# Reshaping a minibinder for a plant glycosyltransferase domain

The surface this binder covers has two main parts: a set of β-strands offering backbone hydrogen bonds and nonpolar side chains, and a hydrophobic helical patch with acidic residues at its rim. It belongs to a glycosyltransferase 61 catalytic domain-containing protein from Lamiales, and the sequence may represent just one domain. All structures and binding effects here are computed predictions, so experiments could tell a different story.

The target sequence: MNEAQIADMGRNMGFDVVVREMDWNVLKVAQFVNSFDVMMGVHGAGLTNMVFLPERAVLIQIIPFGLDLLAKSFYQLPANDMEFRYLEYNVSLNESSLLGKYPVHSEFYRAPVGVQNKGWHGFRSVYMDNQDVNLDLTNFRETLLKALKLLSS

The starting minibinder, 72 residues long: SMFMNAKSVEDVDRLAKKRYYEAGRRRGMSEAEAEAYADEMLEPVKKYAGKGSFVTLGRPTPEQEAEIKRRQ

This is the structural model for those sequences.
């Protein structure tokens, strides 16, 4: 993902942006995450840290192509129940490395849930392990603007 | 803020479990169902929290910024 460009855009919009790849003990991470009012990340294990966000925080889940059902069950539903202000960015095929990888009418584009139902290992390989995303900054800026509006309310 | 005052990993685990328990209750789970849900959701927290990549955004209060610096 184009983290540096997204972080620069966030800073220009007035966010105090910290991009982290962590190997901290959980006490340190919980206290660190609890000090921020917005968290964003691509759907994945790193979003588990959302449990440490303060009450009424904004959570932004970036959802790679084909991961909608997992995003709902693992993060969207718990986030709403924890009373976070939840936003999501659905990655289009044009923003995904999956574009052009398979025949145009492939089940991989047409019905990712059908692929999931046929086998977890194959589904994980295509959509999690071998999908890279490069967000359209103009489109993603709109999601960050929504986050700013929520913080102001 | 419930996590800023945590003193141990056990405190963090207890507070995270409580947060998932309360989330399950809001979703309409019974006490027993919410307890089981919280235990299930706590397993990824124990395994993955403090690891992986994410972006934090926000405007920490001056007090929170000072606390973060003291713990680094």

Each variant is made from the best design so far, the incumbent, and compared with it. Target residues are always marked as such, and all others belong to the binder.

## The central strand and first helix

What do D13Y, V55I and Q72N do together? V55, in the binder's strand, lies against target V19 and M40, while D13 and Q72 have no steady partner. Predicted affinity rises, and this variant becomes the incumbent. Y13 reaches from the first helix to target V26, I55 keeps valine's contacts, and N72 stays free. Extra nonpolar burial at 13 or 55 is a plausible cause.

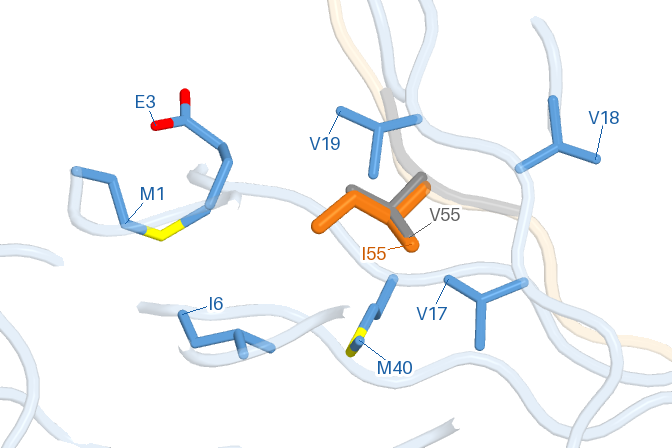
V55I near target V19 and M40, with the old side chain gray, the new one orange and target residues blue. Dashes in these pictures mark polar contacts in a single prediction; the discussion ignores those that don't recur across predictions.

How about G52A, T56V and K69L? G52 shares a backbone hydrogen bond with target M22, T56 pairs with target V18 and touches target F36, and K69 makes no lasting contact. The result is a better predicted binder, and all three changes carry forward. A52 trades its hydrogen bond for contact with target A45, V56 adds target M39, and L69 meets target L148 and K149. Nonpolar side chains probably suit these largely greasy sites.

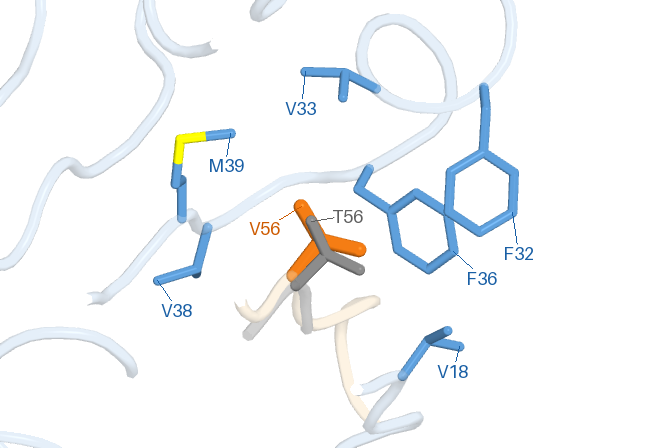
T56V among target V18, F36 and M39.

What happens with three aromatics in the first helix, V9W, V12W and R19Y? Both valines touch target V26, and V12 also meets target L27, A30 and F52. R19 hydrogen-bonds to the backbone of target V51 and L53. Predicted binding is far weaker, so the incumbent stays. The tryptophans still reach target V26, but W12 loses target L27 and A30, and Y19 retains only target M82. Lost hydrogen bonds and crowding may both contribute.

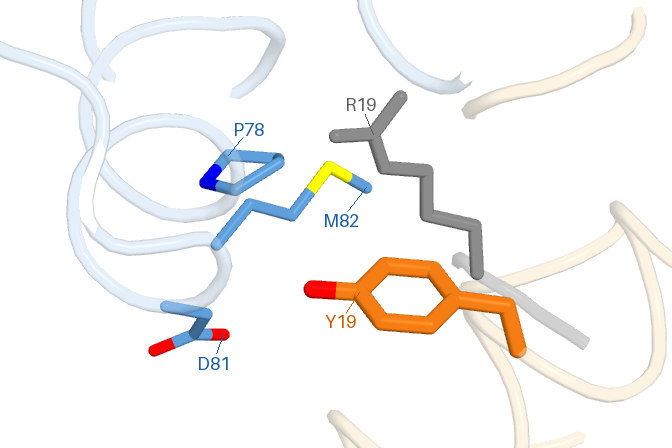
R19Y near target P78, D81 and M82, with the old binder laid onto the new pose.

How does the strand respond to S53D, F54Q and I55Y? S53 grazes target E21, F54 nestles among target V29, F32, V33 and M39, and I55 touches target V19 and M40. The combination is predicted to be roughly neutral and is not kept. Q54 gives up much nonpolar contact but hydrogen-bonds to target N49, Y55 extends to target M1, E3, I6 and A7, and D53 sits near the like charge of target E21. Gains and losses may cancel.

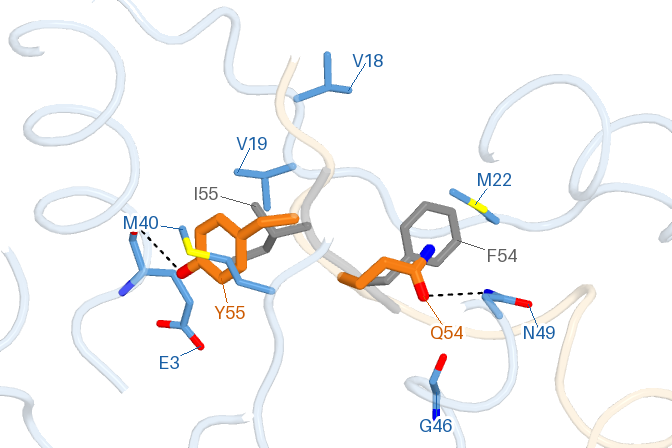
F54Q and I55Y with target E3, V19, M40 and N49.

Do A49Q and L57I make a difference? A49 touches target F52 and bonds through its backbone to target N49, while L57 rests on target F15, V17, V38 and M40. Predicted affinity is about unchanged, and the incumbent remains. Q49 only skims the target, but I57 keeps all of leucine's partners, suggesting that this site accepts either aliphatic shape.

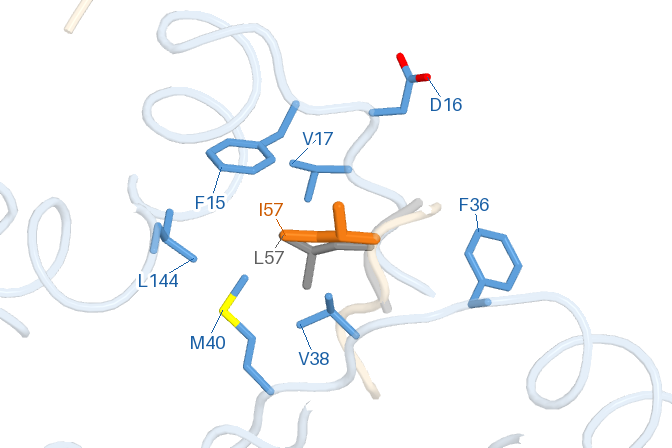
L57I against target F15, V17, V38 and M40.

## The binder's N-terminus and the target's acidic rim

What follows from S1F, Y20F and G58N? S1 hydrogen-bonds to target N34, Y20 covers target V51 and M82, and G58 pairs with the backbone of target D16. This is a poorer predicted binder and is set aside. F1 loses serine's hydrogen bond, F20 keeps tyrosine's contacts, and N58 keeps its pairing while adding bonds to target S35 and D37. The contacts give no clear explanation, though position 58 may prefer glycine's flexibility.

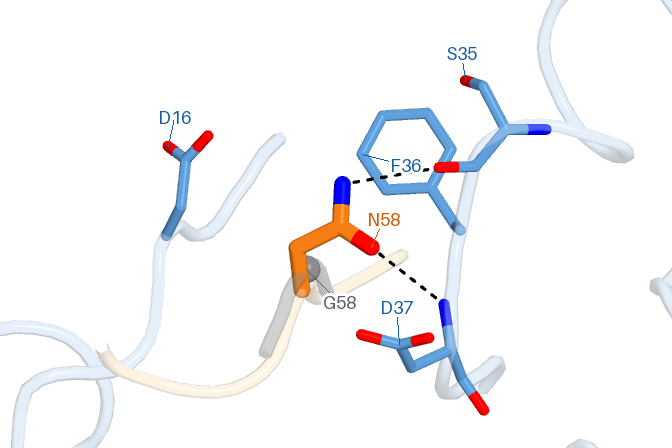
G58N beside target D16, S35, F36 and D37.

And S1Y, R19N and P60F? S1 bonds to target N34, R19 to target V51 and L53, and P60 lies on target G14, F15 and L148. Predicted affinity falls sharply, and the changes are dropped. Y1 hardly engages, N19 touches only target M82, and F60 keeps target F15 while gaining a backbone bond to target D37. Like tyrosine, asparagine at 19 loses the bonds to the target backbone, suggesting that arginine's reach and hydrogen-bond donors matter.

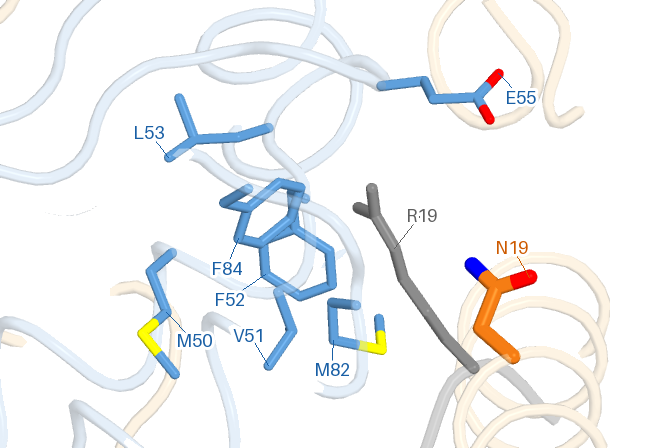
R19N near target V51, L53, M82 and F84.

Where do Y20K, R27M and K51R lead? Y20 sits on target V51 and M82, R27 forms a salt bridge with target D81, and K51 brushes target D23. The set is predicted to be strongly deleterious and is discarded. K20 now bridges to target D81 but leaves target M82, M27 touches target N80, and R51 remains peripheral. A relocated salt bridge may not make up for losing both the original one and an aromatic ring.

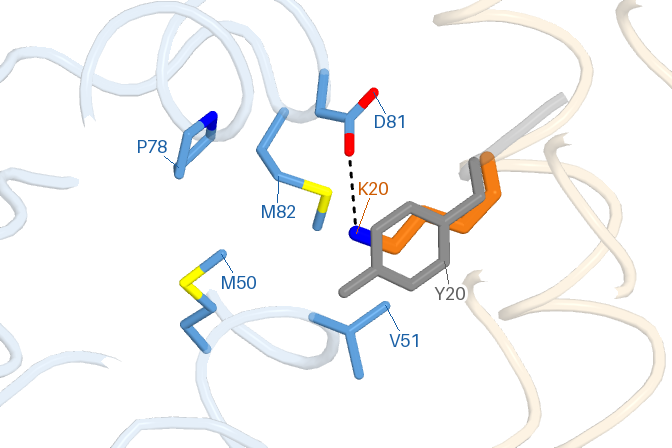
Y20K with target V51, D81 and M82.

## The hydrophobic patches

What is the effect of K7I, A23F and L57F? K7 grazes target L27, A23 touches target D81, and L57 occupies the patch around target V17 and V38. Predicted binding is weaker, leaving the incumbent in place. I7 and F23 find no new partners, while F57 adds target L144. The contacts do not explain the drop, though rings may fit awkwardly on this patch or beside an aspartate.

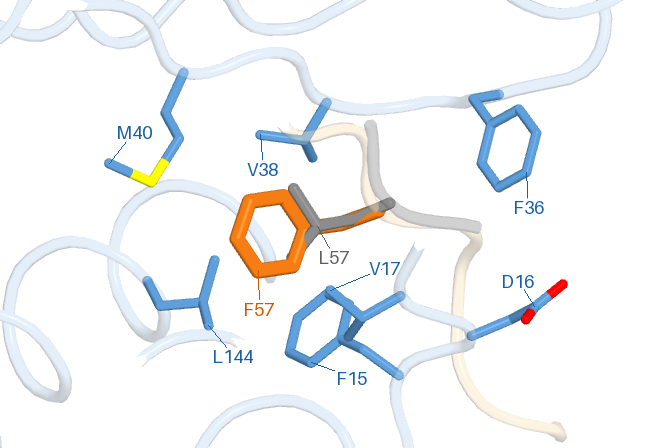
L57F among target F15, V17, V38, M40 and L144.

How do F3L, A49L and V56I fare? F3 spans target A30, N34, V51 and F52, A49 contacts target N49 and F52, and V56 touches target F36 and M39. The variant is a much poorer predicted binder and goes no further. L3 loses target A30 and V51, L49 gains target V26 and V29 but loses its backbone bond to target N49, and I56 adds target F32. G50 also loses its pairing with target W24, so added bulk may displace that loop.

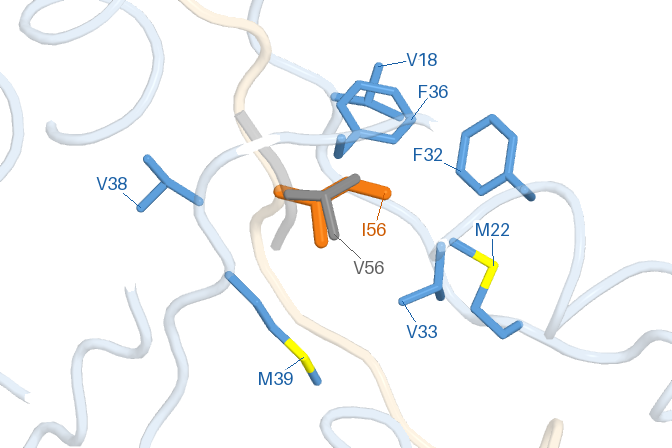
V56I near target F32, F36 and M39.

## The strand's flanks and the third helix

What comes of S53P and Q64R? Both old residues sit at the margin, S53 near target R20, E21 and G46, and Q64 near target G14. The pair is predicted to be beneficial, giving a new incumbent. P53 stays marginal, while R64 hydrogen-bonds to the backbone of target N12. That bond may help, as may a stiffer loop leading into the strand.

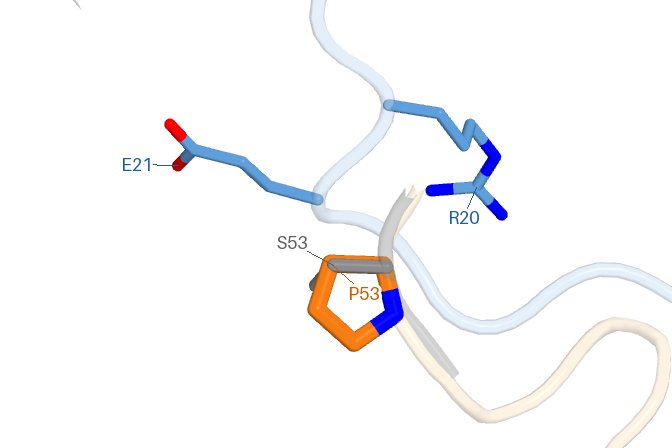
S53P beside target R20 and E21.

What about Y13W, G50F and I55L? Y13 touches target V26, G50 makes backbone bonds with target W24 and N49, and I55 meets target V19 and M40. Predicted affinity falls steeply, and the incumbent holds. W13 and L55 keep the same partners, whereas F50 exchanges both hydrogen bonds for contact with target V26 and V29. That makes the loop the likeliest source of trouble.

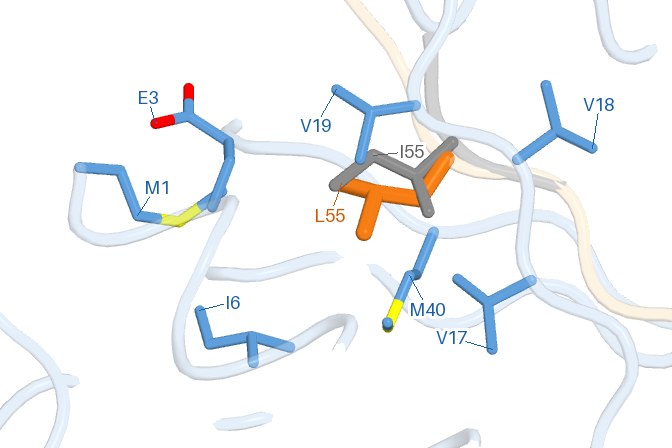
I55L near target V19 and M40.

How do R26K and G58I play out? R26 bonds to the backbone of target D81, and G58 to that of target D16. Predicted binding is much weaker, and neither change is kept. K26 instead forms a salt bridge with target E83. I58 pairs with target D37 and V38 and touches target F15 and V17, all normally partners of L57. With F54 also losing its pairing to target R20, the strand seems to slip out of register.

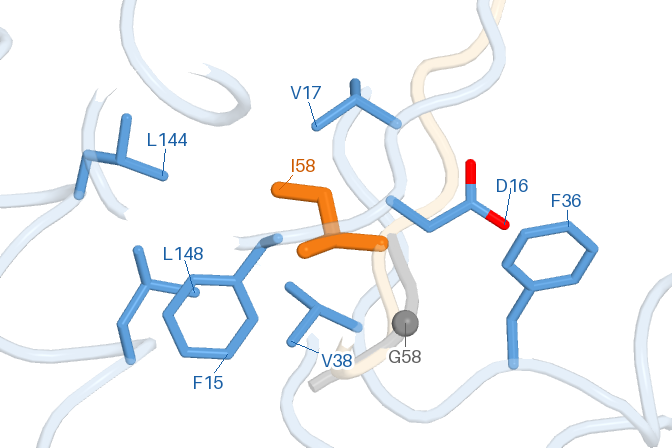
G58I among target F15, D16, V17 and V38.

What do S1T, G58L and E65D bring? S1 bonds to target N34, G58 pairs with target D16, and E65 leans on target L148. They are predicted to be strongly deleterious and are left behind. T1 preserves its bond, D65 loses steady contact, and L58 leaves target D16 for the usual partners of L57. As with isoleucine, a hydrophobic side chain at 58 appears to pull the strand out of place.

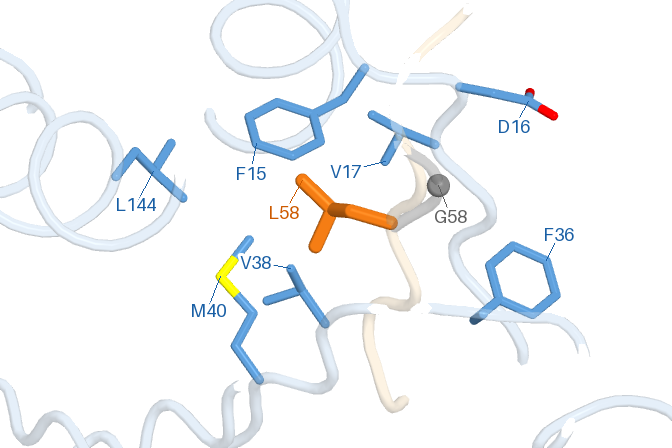
G58L with target F15, V17, V38 and M40.

What if V56I comes with R64L? V56 pairs with target V18 and touches target F36 and M39, while R64 bonds to target N12. Predicted affinity falls, so the incumbent stands. I56 loses its pairing and makes only glancing contact, and L64 has no steady partner. Either lost hydrogen bond could be responsible.

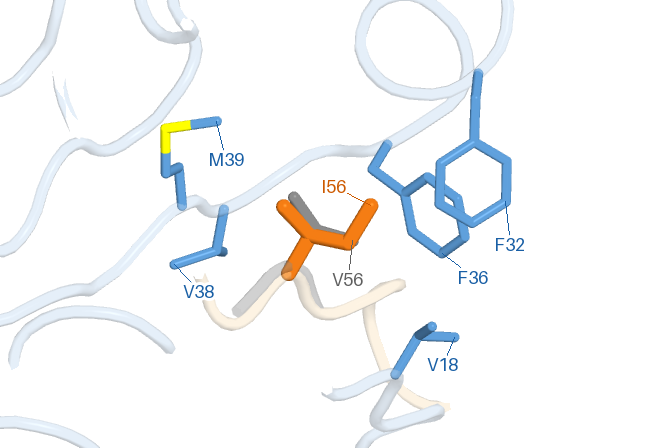
V56I beside target V18, F36, V38 and M39.

How does the interface take A16L, R27N and G50N? A16 touches target V51, R27 contacts target L77 and bridges to target D81, and G50 bonds to target W24 and N49. This is a poorer predicted binder and is not adopted. L16 stays on target V51, N27 replaces the salt bridge with a hydrogen bond, and N50 keeps only target W24. These losses echo the earlier replacements at 27 and 50 and may account for the decline.

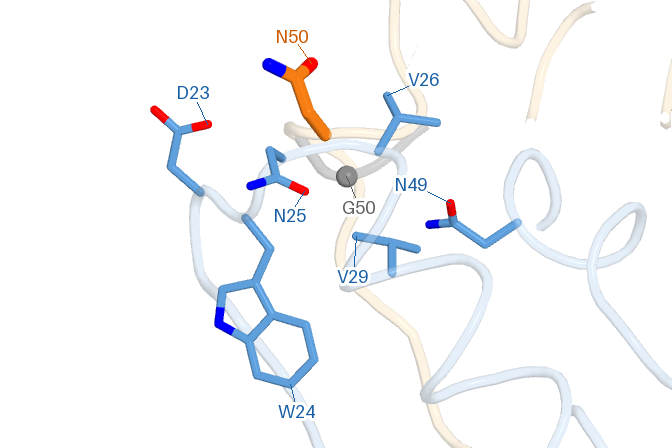
G50N near target W24, V26 and N49.

## The whole interface

The best design carries D13Y, G52A, S53P, V55I, T56V, Q64R, K69L and Q72N. It is a far better predicted binder than the start, and its interface is modelled with confidence.

Its sequence: SMFMNAKSVEDVYRLAKKRYYEAGRRRGMSEAEAEAYADEMLEPVKKYAGKAPFIVLGRPTPEREAEILRRN

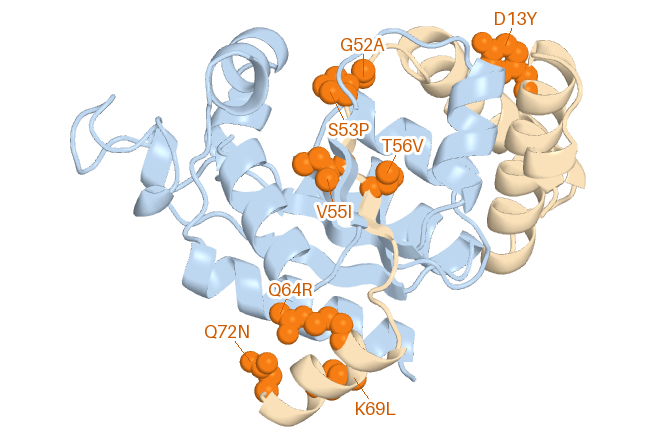
The final complex, with the target pale blue, the binder pale orange and side chains that differ from the start as orange spheres.

Because changes always come in groups, preferences at single positions are inferences. The predictions favor a binder strand at 54 to 58 that pairs with the backbones of target D16, V18 and R20 on one side and target D37, V38 and M40 on the other. F54, I55, V56 and L57 supply suitable nonpolar side chains, with some latitude at 54, 55 and 57. Glycine is favored at 50 and 58, where the backbone makes the contacts.

On the helical patch, the predictions favor aromatic F3, Y13 and Y20 and compact V9 and V12 over target V26, V51, F52 and M82. Arginine suits the polar anchors: R19 for the backbone of target V51 and L53, R26 and R27 for target D81, and R64 for target N12. Nonpolar L69 suits target L148.

They argue against replacing those arginines or the two glycines, and against extra bulk at 9, 12 or 56. Above all, they favor adding nonpolar contact in ways that leave the strand in register and the arginine anchors in place.